Side-chain changes in an antibody Fv against a TfoX C-terminal domain-containing protein

The target is a TfoX C-terminal domain-containing protein from the Bacteroidota/Chlorobiota group, possibly a single domain of it.

Target sequence: MSKKKIKNTALQKIKNLGPVSTIWLNSIDVHTIDDIKKLGPIVIYHMLKAHGYNVNILMVYALQGAIMDCHWNEIPDKLKKEFQKEIKNNSMKFI

Starting Fv, numbered sequentially along the heavy (H:) and light (L:) chains: VH: EVQLEQSGAELMKPGASVKISCKATGYSIYDHPMEWIKQRPGHSLEWIGEILQNLGNIYYNEKVKGKVTFTADASSNTAYMQLSSLTSEDSAVYYCARLSHAPAYWGQGTTLTVSS VL: DIELTQSPATLSVTPGDSVSLSCRASQSVITLLHWYQQKSHESPRLLIKYTSILESGIPSRFSGSGSGTDFTLSINSVETEDFGVYFCQQSFSRPVTFGGGTKLDIK

Computed backbone of the complex, before any changes:
């Protein structure tokens, strides 16, 4: 009431992030591009997976593209391969 | 400001059922996962599961299979956890918590005592 | 399930001492490891999220470090209000799990 803010729409104006991905990110308290930069695409991917969101490697590319201010298709192929390796390695576990 | 207010302490007999409420203010429970956590005296915290109404998802820890049911009422902004077939092992403090990945908002706890 | 092992179980110190509490995970949780303080008859209080990010309102004498499987909560110059039980928690995979706790006692 004491002041108005432009807030919960910060992610809606960022490349690669639409209404659905914004809802998912807000539900895990990721609200700004600075939040995305602090956590990184890999950590956020695992956060979403842990809550049952149906995410795949394209979410990682979308988040990285948002950081780089480019379309997710324009992420360097070397970087895409590094992300693929990291997610594969993180999925190897024993219990 | 975000607050989670839980229903009061319960004294129950073995075999009964109980329903614990968690009323949220300062946000909509539809938008965030609600966690439920158990703590027996002198023990660590045990995650019971979560409900996320936005996706229609409910997840229970395998250890509580068949014991626990989560529901929520958007009109009253209240989440519920029902425990059935109570035993003395269900005696604990039960918390609701709003997820981020590390719950920063916790209810005050509801003490459940199951005694014959 | 990912098991979190905390050590020591109890730590007795004098105010002004600096301490480190350990949390070891049975498999990598990358950086999805968080620390809570719980005082008698109270709800847990989040201190550190994502290994090293200090929660708003938490004194800067608290810090966290580590990655993968080995994590540390450090308290520089313990104050009397810091006595209580400290838990680590992982959010990497379901089920969410907590460590057994470290009790910080006044000597």
């Amino acid at each position: 009431m004491s002041k108005k803010k432009i807030k919960n729409t910060a992610l809606q104006k960022i490349k690669n992030l639409g209404p659905v991905s914004t809802i998912w990110l807000n539900s895990i308290d990721v609200h700004t591009i600075d939040d995305i930069k602090k956590l990184g695409p890999i950590v956020i991917y695992h956060m979403l997976k842990a809550h049952g969101y149906n995410v795949n490697i394209l979410m990682v590319y979308a988040l990285q593209g948002a950081i780089m201010d480019c379309h997710w298709n324009e992420i360097p192929d070397k970087l895409k391969k590094e992300f693929q390796k990291e997610i594969k390695n993180n999925s190897m576990k024993f219990i | 400001e975000v607050q989670l207010e839980q229903s009061g302490a319960e004294l129950m007999k073995p075999g009964a059922s109980v329903k614990i409420s968690c009323k949220a203010t300062g946000y909509s429970i539809y938008d965030h996962p609600m966690e439920w956590i158990k703590q027996r005296p002198g023990h660590s915290l045990e995650w019971i599961g979560e409900i996320l109404q936005n996706l229609g998802n409910i997840y229970y820890n395998e250890k509580v299979k068949g014991k626990v049911t989560f529901t929520a009422d958007a009109s009253s902004n209240t989440a519920y956890m029902q425990l059935s077939s109570l035993t003395s092992e269900d005696s604990a403090v039960y918390y609701c918590a709003r997820l981020s990945h590390a719950p920063a908002y916790w209810g005050q706890g509801t003490t459940l005592t199951v005694s014959s | 399930d990912i098991e979190l092992t905390q050590s020591p179980a109890t730590l007795s110190v004098t105010p002004g001492d600096s301490v480190s509490l350990s949390c070891r995970a049975s498999q990598s949780v990358i950086t999805l490891l968080h620390w809570y303080q719980q005082k008698s008859h109270e709800s847990p209080r989040l201190l550190i999220k994502y290994t090293s990010i200090l929660e708003s309102g938490i004194p800067s004498r608290f810090s966290g470090s580590g990655s993968g499987t080995d994590f540390t909560l450090s308290i520089n110059s313990v104050e009397t209000e810091d006595f209580g039980v400290y838990f680590c928690q992982q959010s990497f995979s379901r089920p969410v799990t907590f460590g057994g706790g470290t009790k910080l006692d006044i000597k």

All structures and outcomes here are computed, so each verdict reflects how a predicted interface scores and none comes from an assay.

The first candidate changes H:Leu99 to Arg and is far inferior by the score. This CDR-H3 leucine has no consistent target contact, yet with arginine the complex cannot be modelled reliably. The contacts offer no explanation, though a long, charged side chain might disturb the loop. The starting design remains the parent.

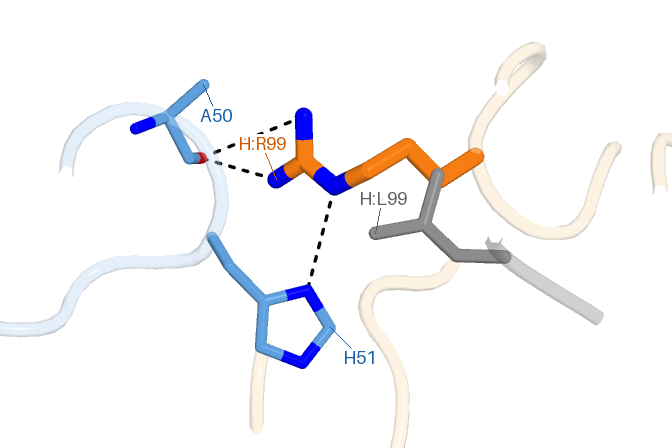
H:Leu99 to Arg near target Ala50 and His51, with the old side chain gray, the new one orange and target residues blue. Only one of the repeated predictions is pictured each time, with dashes for its possible hydrogen bonds; some don't hold up in repeat predictions, and the text doesn't count them.

Changing L:Arg94 to Lys in CDR-L3 is predicted to weaken binding. Both residues hydrogen-bond to the backbone of target Ala50, but only arginine also packs against it. H:Pro33 also loses target Ser27, and L:Ile30 loses target Val43. Charge alone seems insufficient here, perhaps because lysine lacks arginine's broad, flat tip.

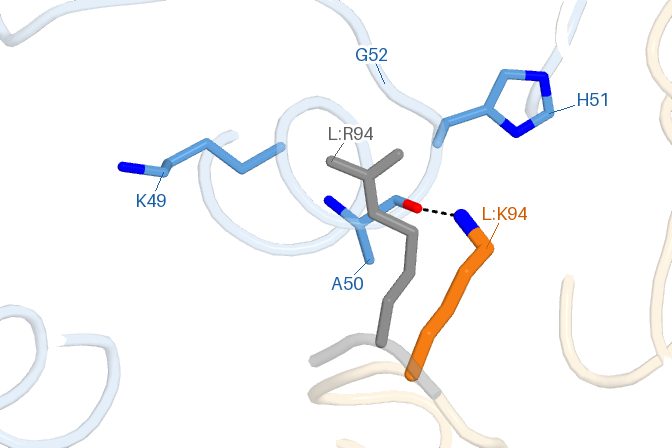
L:Arg94 to Lys, with target Lys49, Ala50, His51 and Gly52.

Combining H:Asp31 to Gln, H:Ser100 to Tyr and L:Phe92 to Val greatly weakens predicted binding. In the parent, H:Asp31 only grazes target Ser27, H:Ser100 lies against target Ile28 and Asp29, and L:Phe92 covers target His46 and Asn90. The candidate has no trustworthy pose. Crowding by tyrosine and loss of the phenyl ring are both plausible causes, but cannot be separated.

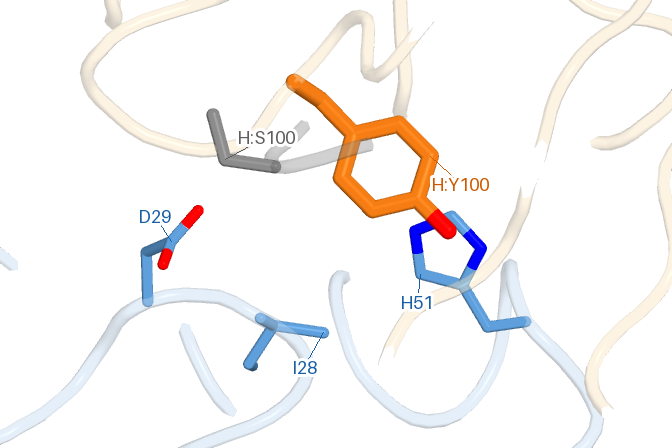
H:Ser100 to Tyr, with the candidate overlaid on the parent's pose, near target Ile28, Asp29 and His51.

The next candidate, with H:His32 to Ser, L:Leu32 to Phe and L:Arg94 to Phe, is much inferior by the score. Serine gives up the histidine's packing and backbone hydrogen bond at target Ser27. L:Phe32 keeps target Val43 and Met47 but trades His46 for Leu39, while L:Phe94 bonds backbone to backbone with target Ala50 and packs against it and His51. The binder shifts, H:Glu50 loses its hydrogen bond to target His51, and L:Ile30 and L:Phe92 leave target His46. That displacement may be the cost, though no single change can be blamed.

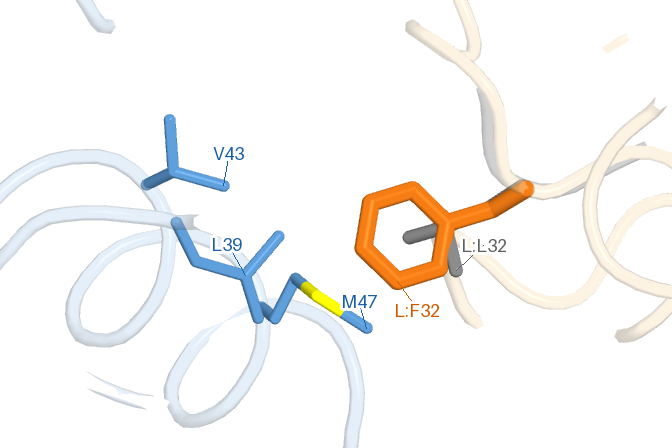
L:Leu32 to Phe, with the parent overlaid on the new pose, beside target Leu39, Val43 and Met47.

With L:Ile30 to Tyr in CDR-L1, predicted binding weakens. Isoleucine rests on target Val43 and His46. Tyrosine leaves Val43, spreads over Ile42, His46, Glu86 and Asn90, and hydrogen-bonds to Asn90. Although L:Arg94 gains target His51, H:Glu50 loses its bond to that residue and H:His32 comes away from target Ser27. The larger ring appears to win local contacts at the heavy chain's expense.

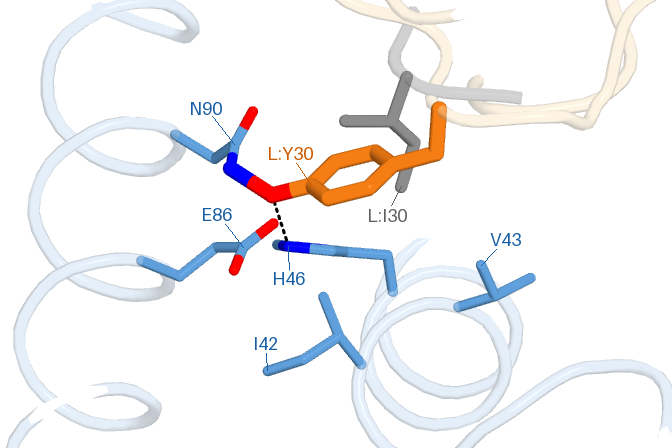
L:Ile30 to Tyr, with target Ile42, Val43, His46, Glu86 and Asn90.

Changing H:Pro33 to Phe in CDR-H1 is predicted to strengthen binding. Proline packs only against target Ser27. Phenylalanine keeps that contact, reaches target His51 and Tyr53, and forms a backbone-to-backbone hydrogen bond with Ser27. An aromatic ring plausibly suits these aromatic neighbours, and replacing proline frees a backbone NH. Nearby, H:His32 exchanges target Ser27 for hydrogen bonds to target His31 and the Asn26 backbone, and H:Leu52 moves from target Tyr53 to Ser27. This candidate becomes the parent.

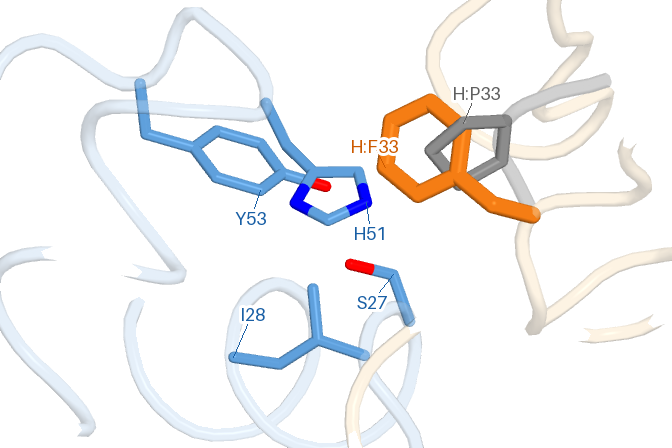
H:Pro33 to Phe, with target Ser27, Ile28, His51 and Tyr53.

L:Leu32 to Met is superior by the score and is carried forward. Leucine contacts target Val43, His46 and Met47, whereas methionine here contacts just His46 and Met47. The contacts therefore do not explain the gain, although a flexible, unbranched chain may settle more easily against this largely nonpolar helix face.

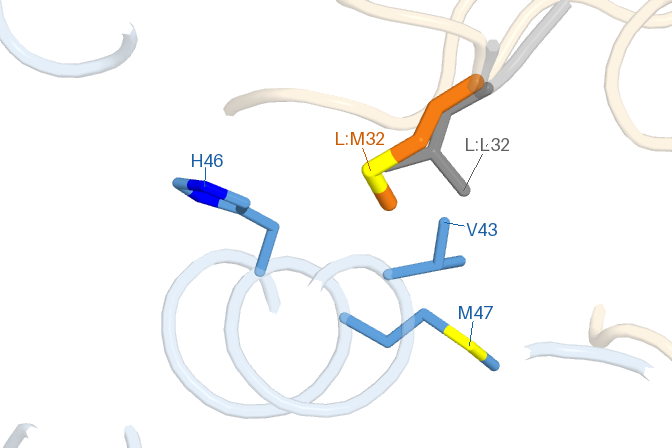
L:Leu32 to Met, with target Val43, His46 and Met47.

H:Ser100 to Gly leaves the score about level, so serine stays. The serine now hydrogen-bonds to target Asp29, while glycine merely brushes Ile28 and Asp29, and L:Tyr50 loses target Met47. The serine's bond appears dispensable in this parent.

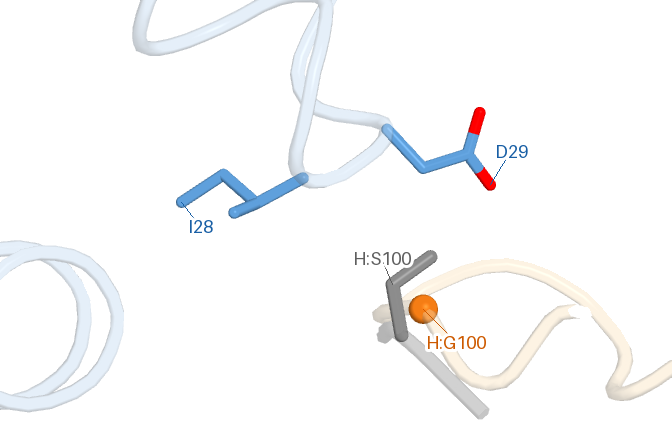
H:Ser100 to Gly, with target Ile28 and Asp29.

Predicted binding is essentially unchanged by H:Asn54 to Asp in CDR-H2. Either residue hardly reaches target Ile23, which may be why the added charge is tolerated. H:Ser100 gains packing against target Asp29 and L:Arg94 a hydrogen bond to the target His51 backbone, without evident benefit. The change is not kept.

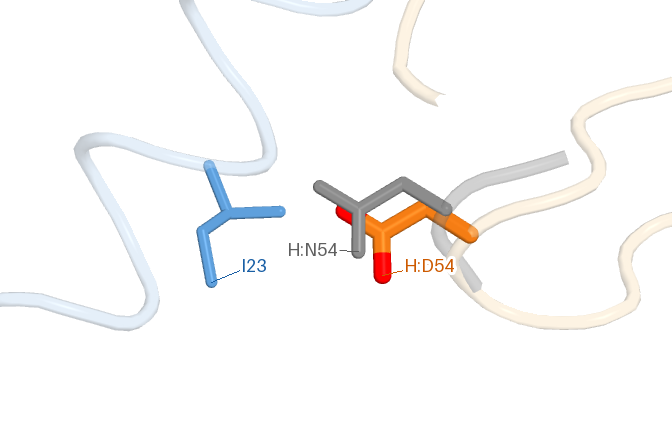
H:Asn54 to Asp, with target Ile23.

L:Ser91 to Ile in CDR-L3 gives a candidate inferior to the parent by the score. Both side chains make only marginal contact with target Ala50, so the contacts leave this unexplained. A bulkier, branched residue might fit poorly within the antibody itself.

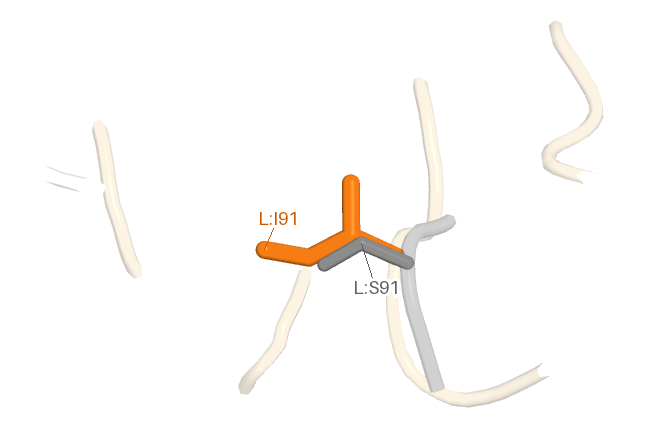
L:Ser91 to Ile, with no target residue close enough to be drawn.

For H:His32 to Tyr, the score is about the same. Both rings pack against target Asp29 and hydrogen-bond to target His31. Tyrosine adds packing against His31 but drops the bond to the Asn26 backbone. Elsewhere, H:Ser100 and L:Gln27 gain packing against target Asp29 and Phe94 respectively, and L:Ile30 loses target Asn90. The exchanges seem to cancel, and histidine stays.

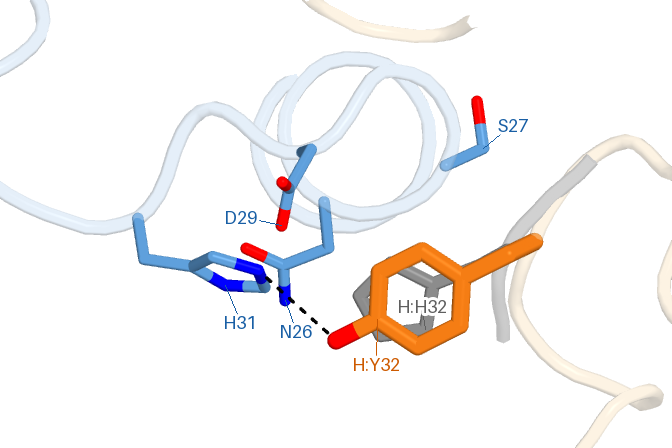
H:His32 to Tyr, with target Asn26, Ser27, Asp29 and His31.

Together, H:Gly26 to Thr, H:Leu55 to Asp and H:Arg98 to Asp are predicted to weaken binding sharply. In the parent, H:Gly26 has no stable target contact, H:Leu55 lies on target Ile23 and Tyr53, and H:Arg98 forms a salt bridge with target Asp29. No dependable pose emerges for the candidate. Putting one carboxylate by a hydrophobic patch and another opposite Asp29 could each be costly, but neither is tested alone.

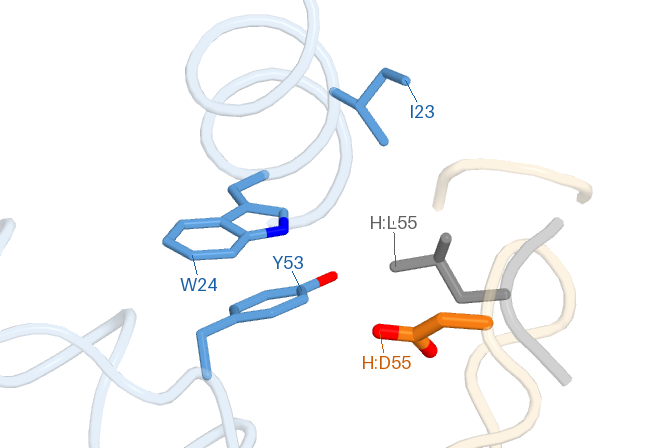
H:Leu55 to Asp, with target Ile23, Trp24 and Tyr53.

A candidate carrying H:Gly26 to His, H:Ser100 to Asn and L:Ile30 to Ser is inferior by the score. Position H:26 still makes no lasting contact. Asparagine loses the serine's hydrogen bond to target Asp29, and L:Ser30 scarcely reaches target His46 and Asn90, which isoleucine covered. Since glycine was tolerated at H:100, the lost isoleucine packing looks a likelier cause than the lost bond, though the changes are not separated.

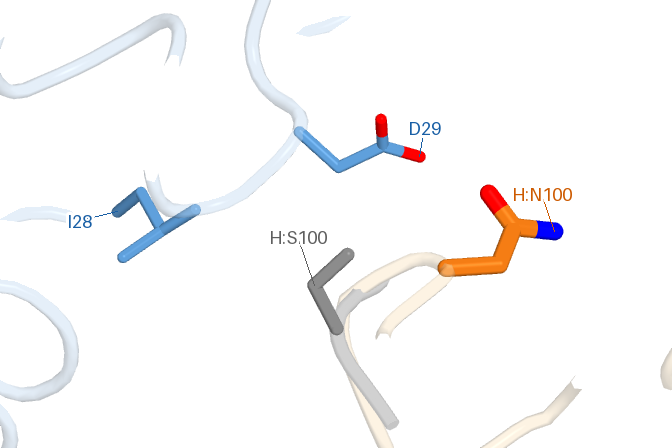
H:Ser100 to Asn, with target Ile28 and Asp29.

Making H:Glu50 to Met, H:Ala102 to Lys and L:Ser28 to Asn at once strengthens predicted binding. Methionine packs against target His51 where glutamate had hydrogen-bonded. Lysine keeps alanine's contact with target Asp29 and adds a salt bridge to target Asp35, a sensible match for this acidic patch. L:Asn28 hydrogen-bonds to target Asn90, whereas serine only skimmed target Phe94. H:Tyr59 also gains target His51 and Gly52, and H:Ser100 packs against target Asp29, while H:His32 loses its bonds to target Asn26 and His31 and H:Phe33 its bond to target Ser27. Credit belongs to the set, and all three changes enter the parent.

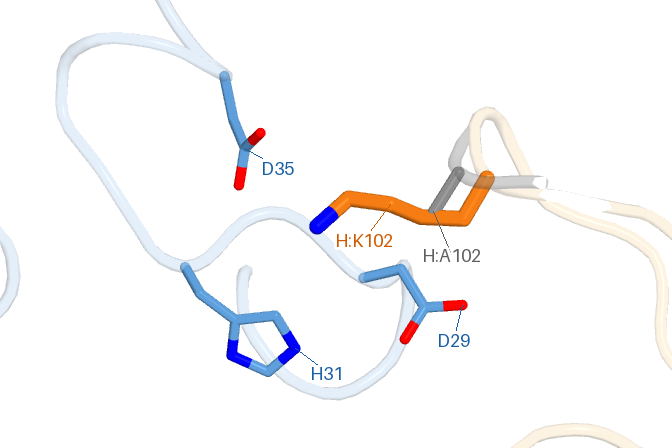
H:Ala102 to Lys, with target Asp29, His31 and Asp35.

On this parent, H:His32 to Tyr makes no appreciable difference to the score. Histidine now hydrogen-bonds to target Asp29. Tyrosine instead packs against Asp29 and His31 and hydrogen-bonds to His31, while H:Leu52 gains target Ser27. Either polar ring seems adequate, and histidine is retained.

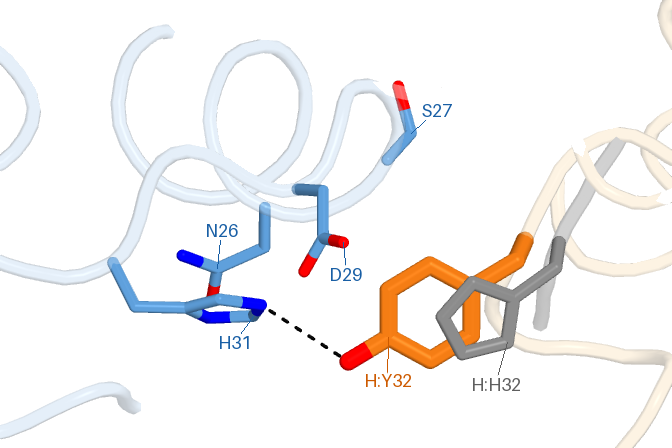
H:His32 to Tyr, with target Asn26, Ser27, Asp29 and His31.

The best design carries H:Pro33 to Phe, H:Glu50 to Met, H:Ala102 to Lys, L:Ser28 to Asn and L:Leu32 to Met. It is far superior to the start by the score, and its interface is predicted with confidence.

Final sequence: VH: EVQLEQSGAELMKPGASVKISCKATGYSIYDHFMEWIKQRPGHSLEWIGMILQNLGNIYYNEKVKGKVTFTADASSNTAYMQLSSLTSEDSAVYYCARLSHKPAYWGQGTTLTVSS VL: DIELTQSPATLSVTPGDSVSLSCRASQNVITMLHWYQQKSHESPRLLIKYTSILESGIPSRFSGSGSGTDFTLSINSVETEDFGVYFCQQSFSRPVTFGGGTKLDIK

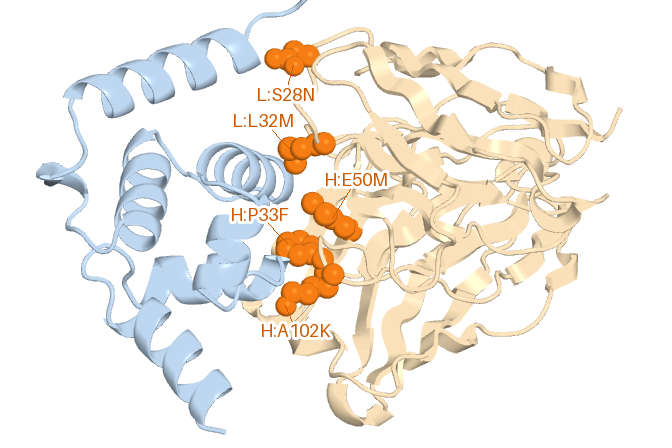
The whole final complex, with the target pale blue, the binder pale orange and side chains that differ from the start as orange spheres.

For this target, the predictions favor positive and hydrogen-bonding side chains around its Asp29 and Asp35. H:Arg98 and H:Lys102 supply salt bridges, supported by H:His101, a small residue at H:100, and histidine or tyrosine at H:32. Around target Ile23, Ser27, His51 and Tyr53, they favor aromatic and nonpolar packing, most clearly from H:Phe33, alongside H:Met50, H:Leu55 and H:Tyr59.

On the target helix bearing Val43, His46 and Met47, they favor medium-sized hydrophobic residues at L:Ile30 and L:Met32, flanked by the rings of L:Tyr50 and L:Phe92. L:Arg94 holds target Ala50, and L:Asn28 offers a polar partner to target Asn90.

The predictions argue against arginine at H:99, lysine at L:94, tyrosine at L:30 and isoleucine at L:91. Less certainly, because the evidence comes from combined changes, they discourage acidic residues at H:55 and H:98, a bulky ring at H:100 or L:32, and shrinking L:Ile30 or L:Phe92.